Sequence variants of a minibinder designed against methylmalonyl-CoA epimerase

The target was methylmalonyl-CoA epimerase from Bacilli.

Target sequence: MKYMLDHVGVAVRRIDDALPFYLDVLNGVLEDRYTSEATGVEVHVAVVKTEDKIIELLEPTNKNSPIARFLKQRGKGVHHLAYRVDDLDKAILEAKNKGVRFLEDTLRVNARGRRLIYINPISTDGTLIELCEYPTS

Starting binder sequence: MSEETRKEKVAALRKEIEELLEEADRKGLKISAYNLQLIILDIVKRHLGEVDEKYLEEFEDFFDRNREEIDKKGNLSEEQREEVFELVEKLAER

This is the structural model for those sequences.
Amino acid sequence: MKYMLDHVGVAVRRIDDALPFYLDVLNGVLEDRYTSEATGVEVHVAVVKTEDKIIELLEPTNKNSPIARFLKQRGKGVHHLAYRVDDLDKAILEAKNKGVRFLEDTLRVNARGRRLIYINPISTDGTLIELCEYPTS
Amino acid sequence: MSEETRKEKVAALRKEIEELLEEADRKGLKISAYNLQLIILDIVKRHLGEVDEKYLEEFEDFFDRNREEIDKKGNLSEEQREEVFELVEKLAER
């Protein structure tokens, strides 16, 4: 199974305040901007591509968003790393066979069709890591 | 849900939470307040499904109020564990 770094999620208070650095200093390109209002997500997302890598700027839509809670408790900064796989179900099974734990309730399909789950931070030495799979054509 | 089934579910989720916290201690892993609430809430939802929003707010408030102490220690104190278990039992009430 290949695990490829897909994106870094960065928690911000306001996308519009954070975005200029990525566009004007890092010469990134804004590829997408959308809102996910699903319960348990509740985030505005700006997708910025710098060369072949993606940064997701994550702004809460309301105070109950998981990102709002992150901002309150940890402040602005990196929320998670995300690794892409070709077969998420297989990757989860293989990781579990190696003793990796998951946050099972986080398994979902986001607003752009990306299927994802978070690895339990107890297995990652404290880093929040998303595994994801994009739909095939 | 019958009271007997509820008691069995609460006992199972408490056992799972305790085992996780003890494993973290044994490994010397420091877990932030933010990550602890994610881990514990995942366990609760896997055993109970959806939870009452009122009690979810009390659960989240506990981690907000205790953030600095938890972040410094990297785990829950014995007193904090008992408070969390009381909150988890409330989540189980629906």
């Amino acid at each position: 199974m290949k695990y490829m770094l897909d994106h870094v999620g960065v928690a911000v208070r306001r996308i519009d305040d954070a975005l200029p650095f990525y566009l004007d200093v890092l010469n990134g390109v804004l590829e997408d901007r959308y809102t996910s209002e699903a319960t348990g997500v509740e985030v505005h997302v700006a997708v910025v591509k710098t060369e072949d890598k993606i940064i997701e700027l994550l702004e809460p839509t309301n105070k109950n968003s998981p990102i709002a809670r992150f901002l309150k408790q940890r402040g602005k900064g990196v929320h998670h790393l995300a690794y892409r796989v070709d077969d998420l179900d297989k990757a989860i099974l293989e990781a579990k066979n190696k003793g990796v734990r998951f946050l099972e309730d986080t398994l979902r399909v986001n607003a752009r069709g990306r299927r994802l789950i978070y690895i339990n931070p107890i297995s990652t030495d404290g880093t929040l890591i998303e595994l994801c799979e994009y739909p095939t054509s | 849900m019958s009271e007997e089934t509820r008691k069995e579910k609460v006992a199972a989720l408490r056992k799972e939470i305790e085992e996780l916290l003890e494993e973290a201690d044994r490994k010397g892993l420091k877990i932030s307040a933010y990550n602890l609430q994610l881990i514990i809430l995942d366990i609760v939802k896997r055993h109970l499904g959806e939870v009452d929003e009122k009690y979810l707010e009390e659960f989240e408030d506990f981690f907000d109020r205790n953030r600095e102490e938890i972040d410094k220690k990297g785990n829950l104190s014995e007193e904090q564990r008992e408070e969390v278990f009381e909150l988890v039992e409330k989540l189980a009430e629906r």

All structures and binding outcomes described here were predicted by computation, and none was measured in an assay.

(1) The binder mutation D71H was best regarded as neutral for predicted binding, and the starting design remained the parent. In helix 3, D71 only grazed target Q73, and histidine made similarly marginal contact with target Q73 and R74. Binder A24 and K27 gained contacts with target I122, while binder Y34 lost its packing against target Q73 and R74. Position 71 probably lay too near the edge of the interface for this exchange to matter.

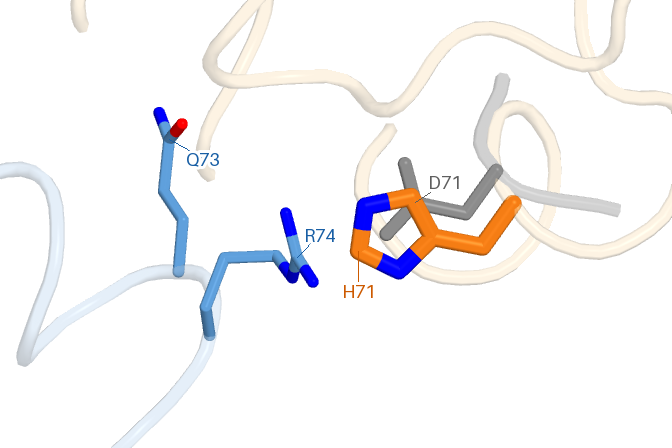
Binder mutation D71H with target Q73 and R74, showing the old side chain in gray, the new one in orange and the target's residues in blue. These views use one predicted model apiece and draw its polar contacts as dashes; the discussion ignores those that don't recur across predictions.

(2) The complex formed by the mutant bearing E23D, Q37N and K45E was predicted to be far looser than that of the parent, which was kept. In the parent, binder E23 (helix 1) formed a salt bridge with target R101, while binder Q37 and K45 (helix 2) made a hydrogen bond to target R69 and a salt bridge to target D105, respectively. The mutant could not be placed reliably on the target. The shortened side chains may have fallen short of their partners, and E45 may have repelled the target aspartate, but these effects could not be separated.

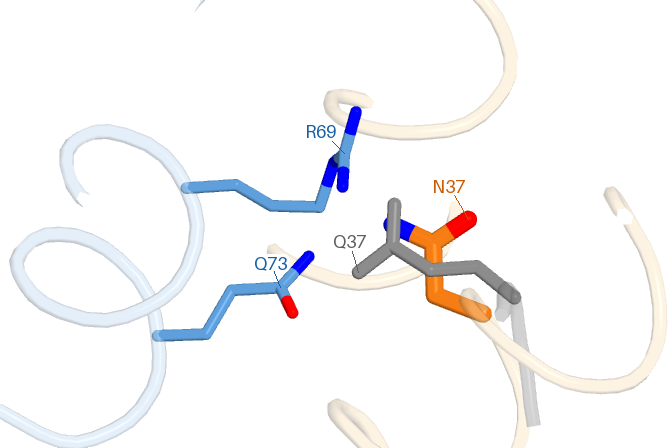
Binder mutation Q37N with target R69 and Q73.

(3) In terms of predicted binding, the E60F mutant was improved, and it became the parent. In helix 3, E60 had engaged target R69 through a salt bridge, a backbone hydrogen bond and packing, of which phenylalanine kept only the packing. Binder Q37 and D64 also lost their polar links to that arginine. An aromatic ring can lie favorably against arginine and is cheaper to remove from water than a carboxylate, which may have outweighed these losses.

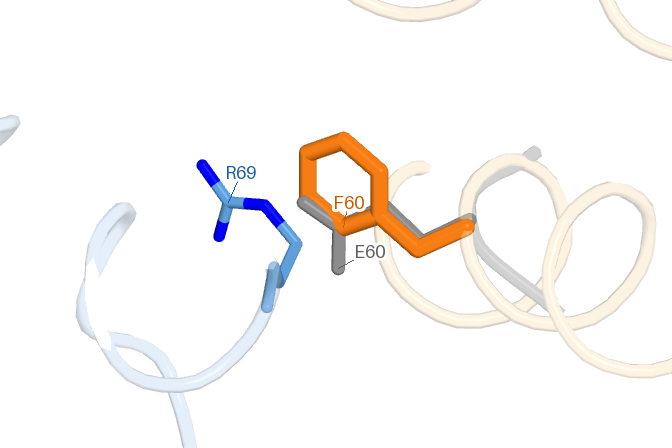
Binder mutation E60F with target R69.

(4) The form of the binder carrying K45R, F60W and D64H was expected to hold the target about as tightly as the parent, and was not carried forward. Binder R45 preserved the salt bridge to target D105, and binder W60 still rested against target R69. In helix 3, H64 stayed in contact with target K72 but lacked the aspartate's salt bridge to it and hydrogen bond to target Q73. Either each mutation was tolerated, or gains and losses cancelled.

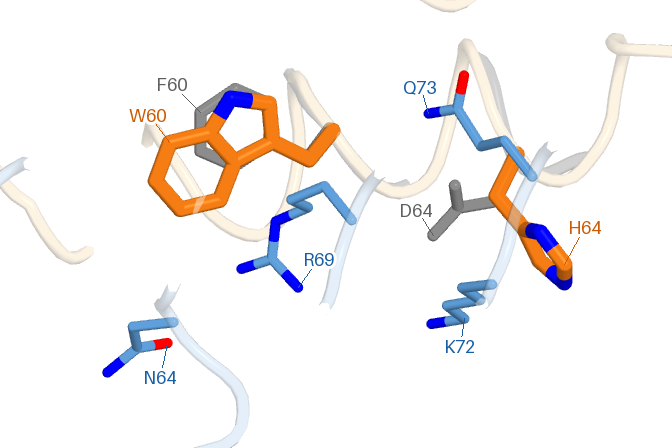
Binder mutations D64H and F60W with target N64, R69, K72 and Q73.

(5) L20S amounted to an upgrade in predicted binding and was incorporated into the parent. In helix 1, leucine had lain against target I122, whereas serine formed a hydrogen bond to target R101. Binder E23 and I31 now packed against target I122, and binder Y34 traded packing with target R74 for target H79. The smaller side chain plausibly added a polar contact while letting its neighbors cover the hydrophobic surface it had vacated.

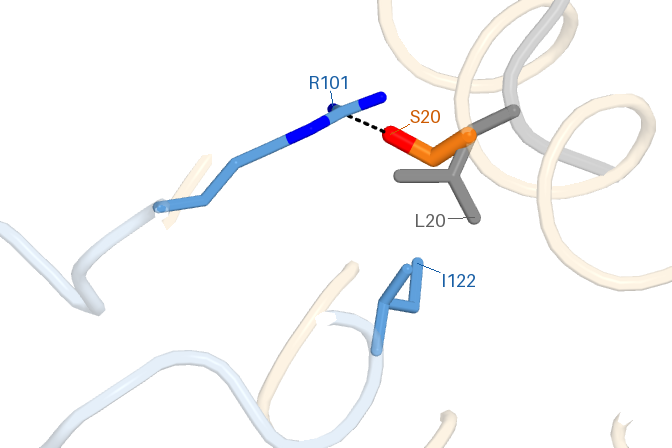
Binder mutation L20S with target R101 and I122.

(6) With G28Y, the modelled complex was much looser than with the parent, and the glycine was retained. Neither residue at this binder loop position made steady contact with the target, and the new contacts between binder S32 and target R74 did not explain the decline. Glycine permits backbone angles that other residues disfavor, so tyrosine may have strained the turn after helix 1.

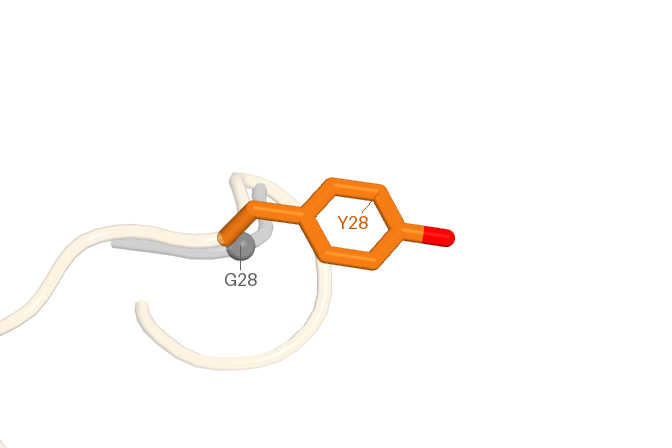
Binder mutation G28Y, with no target residue near enough to be drawn.

(7) Computed binding of the I39A mutant was severely impaired, so the parent stood. From helix 2, I39 had packed against target P121 and I122, whereas the alanine mutant yielded no dependable bound arrangement. A methyl group was probably too small to fill the space against this nonpolar patch. Because the mutation was made alone, it pointed to position 39 as a hydrophobic anchor.

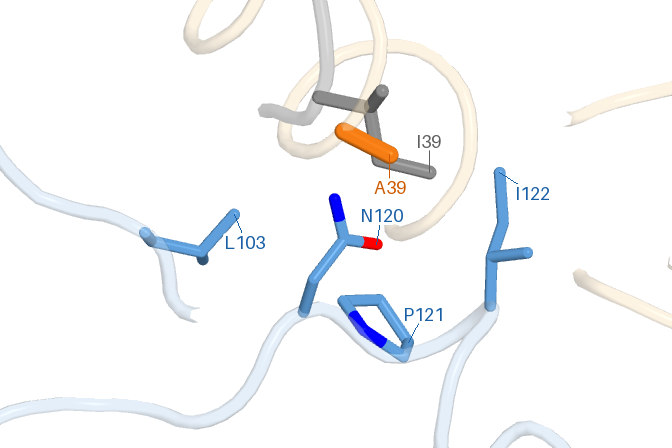
Binder mutation I39A with target L103, N120, P121 and I122.

(8) The Q37E form of the binder was predicted to grip the target more tightly, and it replaced the parent. The glutamine in helix 2 had only brushed target R69, but glutamate formed a salt bridge with it. Binder F60 also gained packing against target N64 and a backbone hydrogen bond to target R69, although binder D64 lost its salt bridge to target K72. Glutamate has nearly the same reach as glutamine, so the benefit most likely came from offering a negative charge to the arginine.

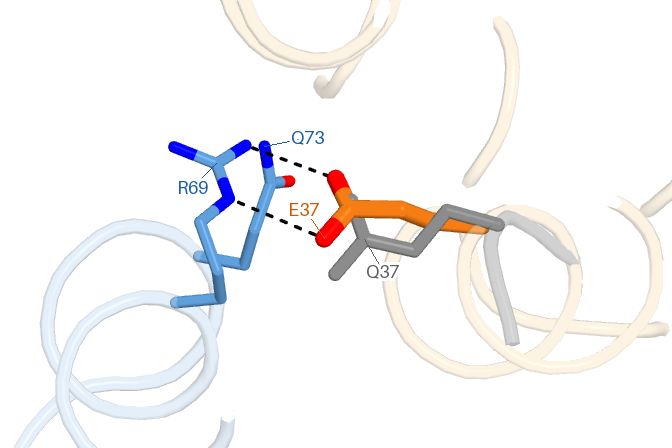
Binder mutation Q37E with target R69 and Q73.

(9) Together, K27L, N35Q and I40M represented a large downgrade in predicted binding and were discarded. Binder L27 in helix 1, like the lysine, scarcely reached target I122. In helix 2, Q35 kept the asparagine's packing against target P121 and its hydrogen bond to the backbone of target G126, while position 40 had no stable target contact before or after. Binder S32 gained contacts with target R74. The contacts thus offered no explanation, and no single mutation could be blamed.

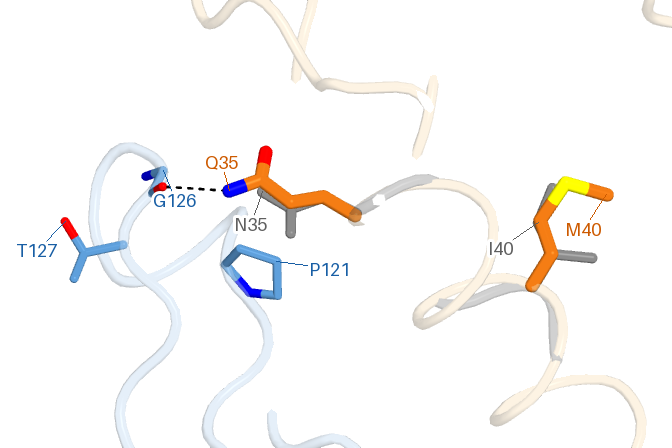
Binder mutations N35Q and I40M with target P121, G126 and T127.

(10) The complex with the mutant bearing A24I, I31L and L91M was expected to be tighter, and all three mutations passed into the parent. In helix 1, I24 reached target I122, with which alanine had made no steady contact. Loop residue L31 maintained the binder's existing packing there, and position 91 in helix 4 stayed out of the interface. Binder Y34, N35 and E53 gained contacts with target L128, G126 and N64, respectively. Fuller burial of target I122 was a plausible cause, although no mutant isolated it.

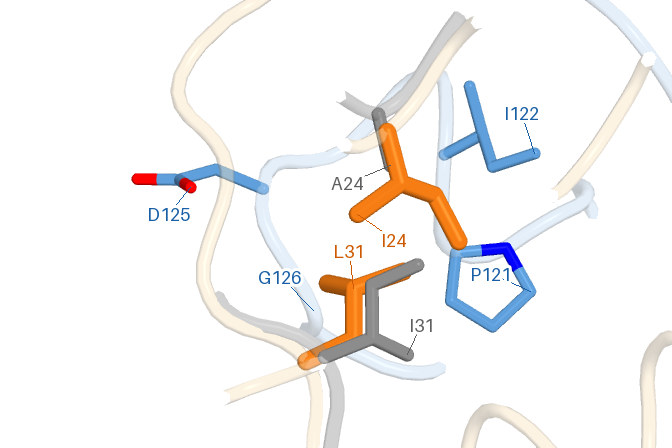
Binder mutations I31L and A24I with target P121, I122, D125 and G126.

(11) For the mutant combining K27R, E37K and R67A, predicted binding was greatly impaired, and the parent was kept. Binder K37 lost the salt bridge to target R69 and set a positive charge near it. Binder R27 bonded to the backbone of target I122 but approached the like charge of target R101, while A67 in helix 3 still touched target Q73. Binder L29 and L31 also lost their packing against target I122. Repulsion from the target arginines probably contributed, despite new salt bridges elsewhere.

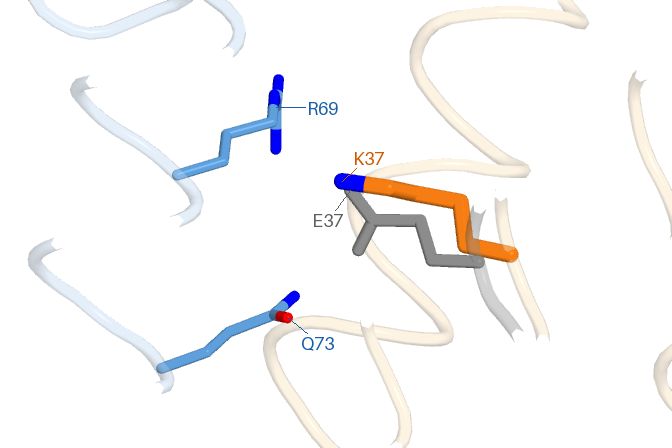
Binder mutation E37K with target R69 and Q73.

(12) The K45R form was computed to hold the target about as firmly as the parent, and lysine was retained. Both side chains lay against target D105 from helix 2, and no other contact changed. The two long, basic residues appeared interchangeable beside this aspartate.

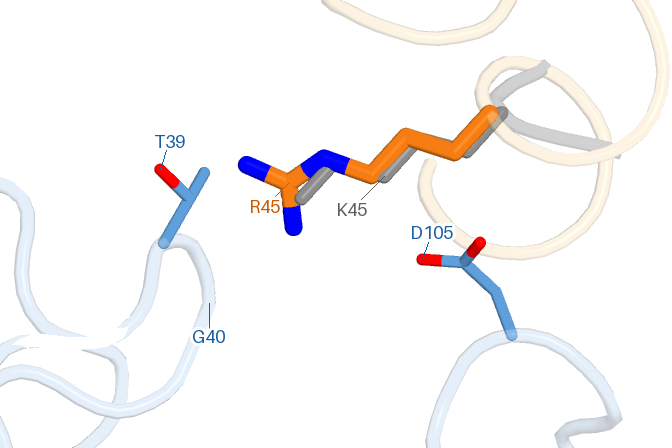
Binder mutation K45R with target T39, G40 and D105.

(13) E23W could be considered neutral for predicted binding and was not adopted. The glutamate in helix 1 had formed a salt bridge with target R101 and lain against target I122, whereas tryptophan packed against both. Binder E19 took over the salt bridge, while binder S20 lost its hydrogen bond to target R101 and binder I39 its contact with target I122. The broad ring and the substitute ion pair may have just offset these losses.

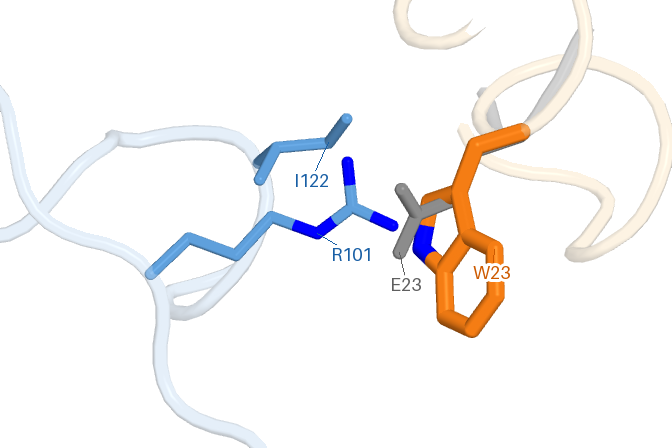
Binder mutation E23W with target R101 and I122.

(14) The complex formed with K45Q, E53N and F60I was predicted to be looser than the parent's, and the mutant was set aside. Binder Q45 still contacted target D105. In helix 3, N53 lost the glutamate's hydrogen bond to target N64, and I60 kept its packing against target R69 but lost the backbone hydrogen bond to it and the contact with target N64. Disengagement from that asparagine may have driven the decline, though the share of each mutation was unresolved.

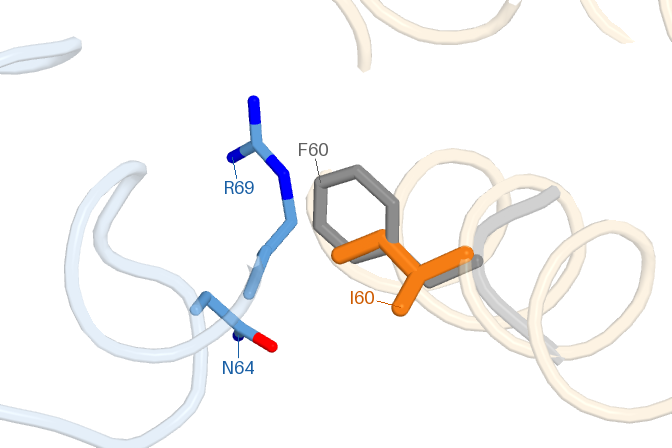
Binder mutation F60I with target N64 and R69.

(15) Modelled binding of the R67Q mutant was essentially unchanged, leaving the parent in place. Like arginine, glutamine packed against target Q73 from helix 3, and it added a hydrogen bond to that residue's backbone. A positive charge seemed unnecessary here, and the extra bond may merely have replaced one to water.

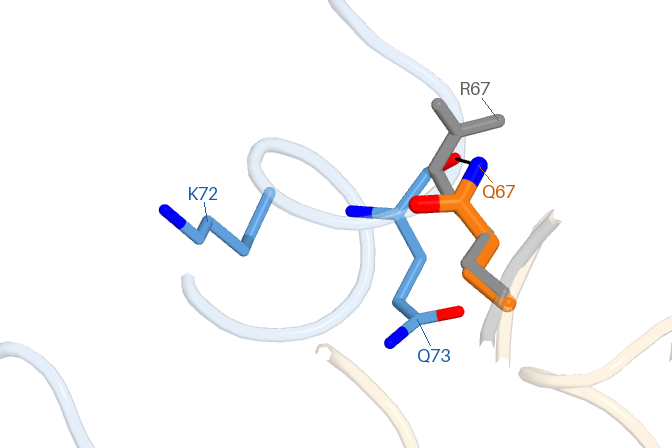
Binder mutation R67Q with target K72 and Q73.

(16) The N35F form was predicted to grip the target less tightly, and asparagine was retained. Phenylalanine kept the contacts from helix 2 to target P121 and G126 and reached target L128, but it could not reproduce the hydrogen bond to the backbone of target G126. Binder Y34 lost its own contact with target L128, and binder S20 and E53 lost hydrogen bonds to target R101 and N64. The ring probably left a backbone group unsatisfied while crowding the neighboring tyrosine.

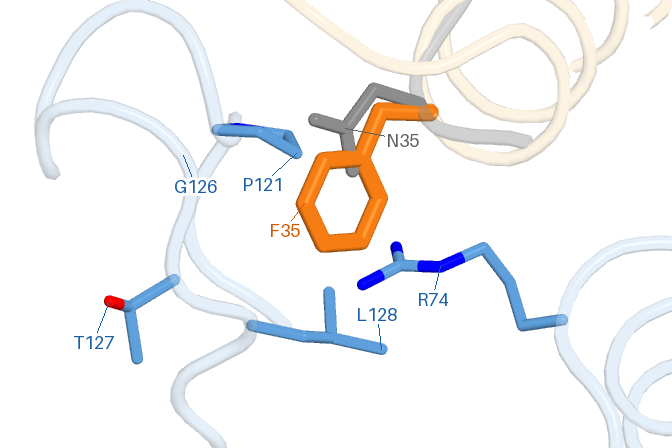
Binder mutation N35F with target R74, P121, G126, T127 and L128.

The best design overall was mutant 10, which carried L20S, A24I, I31L, Q37E, E60F and L91M. Its predicted binding was far better than that of the starting design, and its interface was modelled with confidence.

Final binder sequence: MSEETRKEKVAALRKEIEESLEEIDRKGLKLSAYNLELIILDIVKRHLGEVDEKYLEEFFDFFDRNREEIDKKGNLSEEQREEVFELVEKMAER

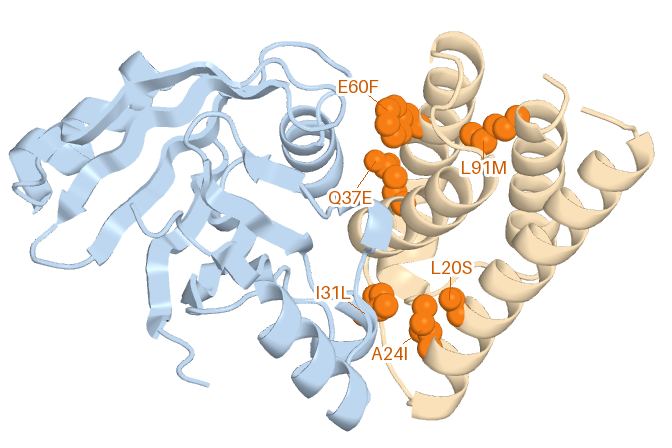
The whole final complex, with the target in pale blue, the binder in pale orange and the side chains that differ from the start as orange spheres.

Taken together, the predictions favored a binder that surrounded target P121 and I122 with sizeable aliphatic side chains, supplied by I24, L29, L31 and I39, with the clearest evidence for I39. Beside target R101, serine was preferred to leucine at binder position 20, while position 23 accepted glutamate or tryptophan. Target R69 was best served by an acid at binder position 37 and an aromatic ring at position 60. At binder position 35, the preferred residue was asparagine, which bonded to the backbone of target G126.

Binder Y34, lodged among target F70, H79 and L128, and binder D42, bonded to the backbone of target E104 and D105, also carried the modelled interface, but neither was varied. Binder position 45 tolerated lysine or arginine, and position 67 arginine or glutamine. In the binder, the predictions argued against shrinking I39 to alanine, against bulky aromatics in place of G28 or N35 and, on the less direct evidence of a combined mutant, against positive charges facing target R69 and R101.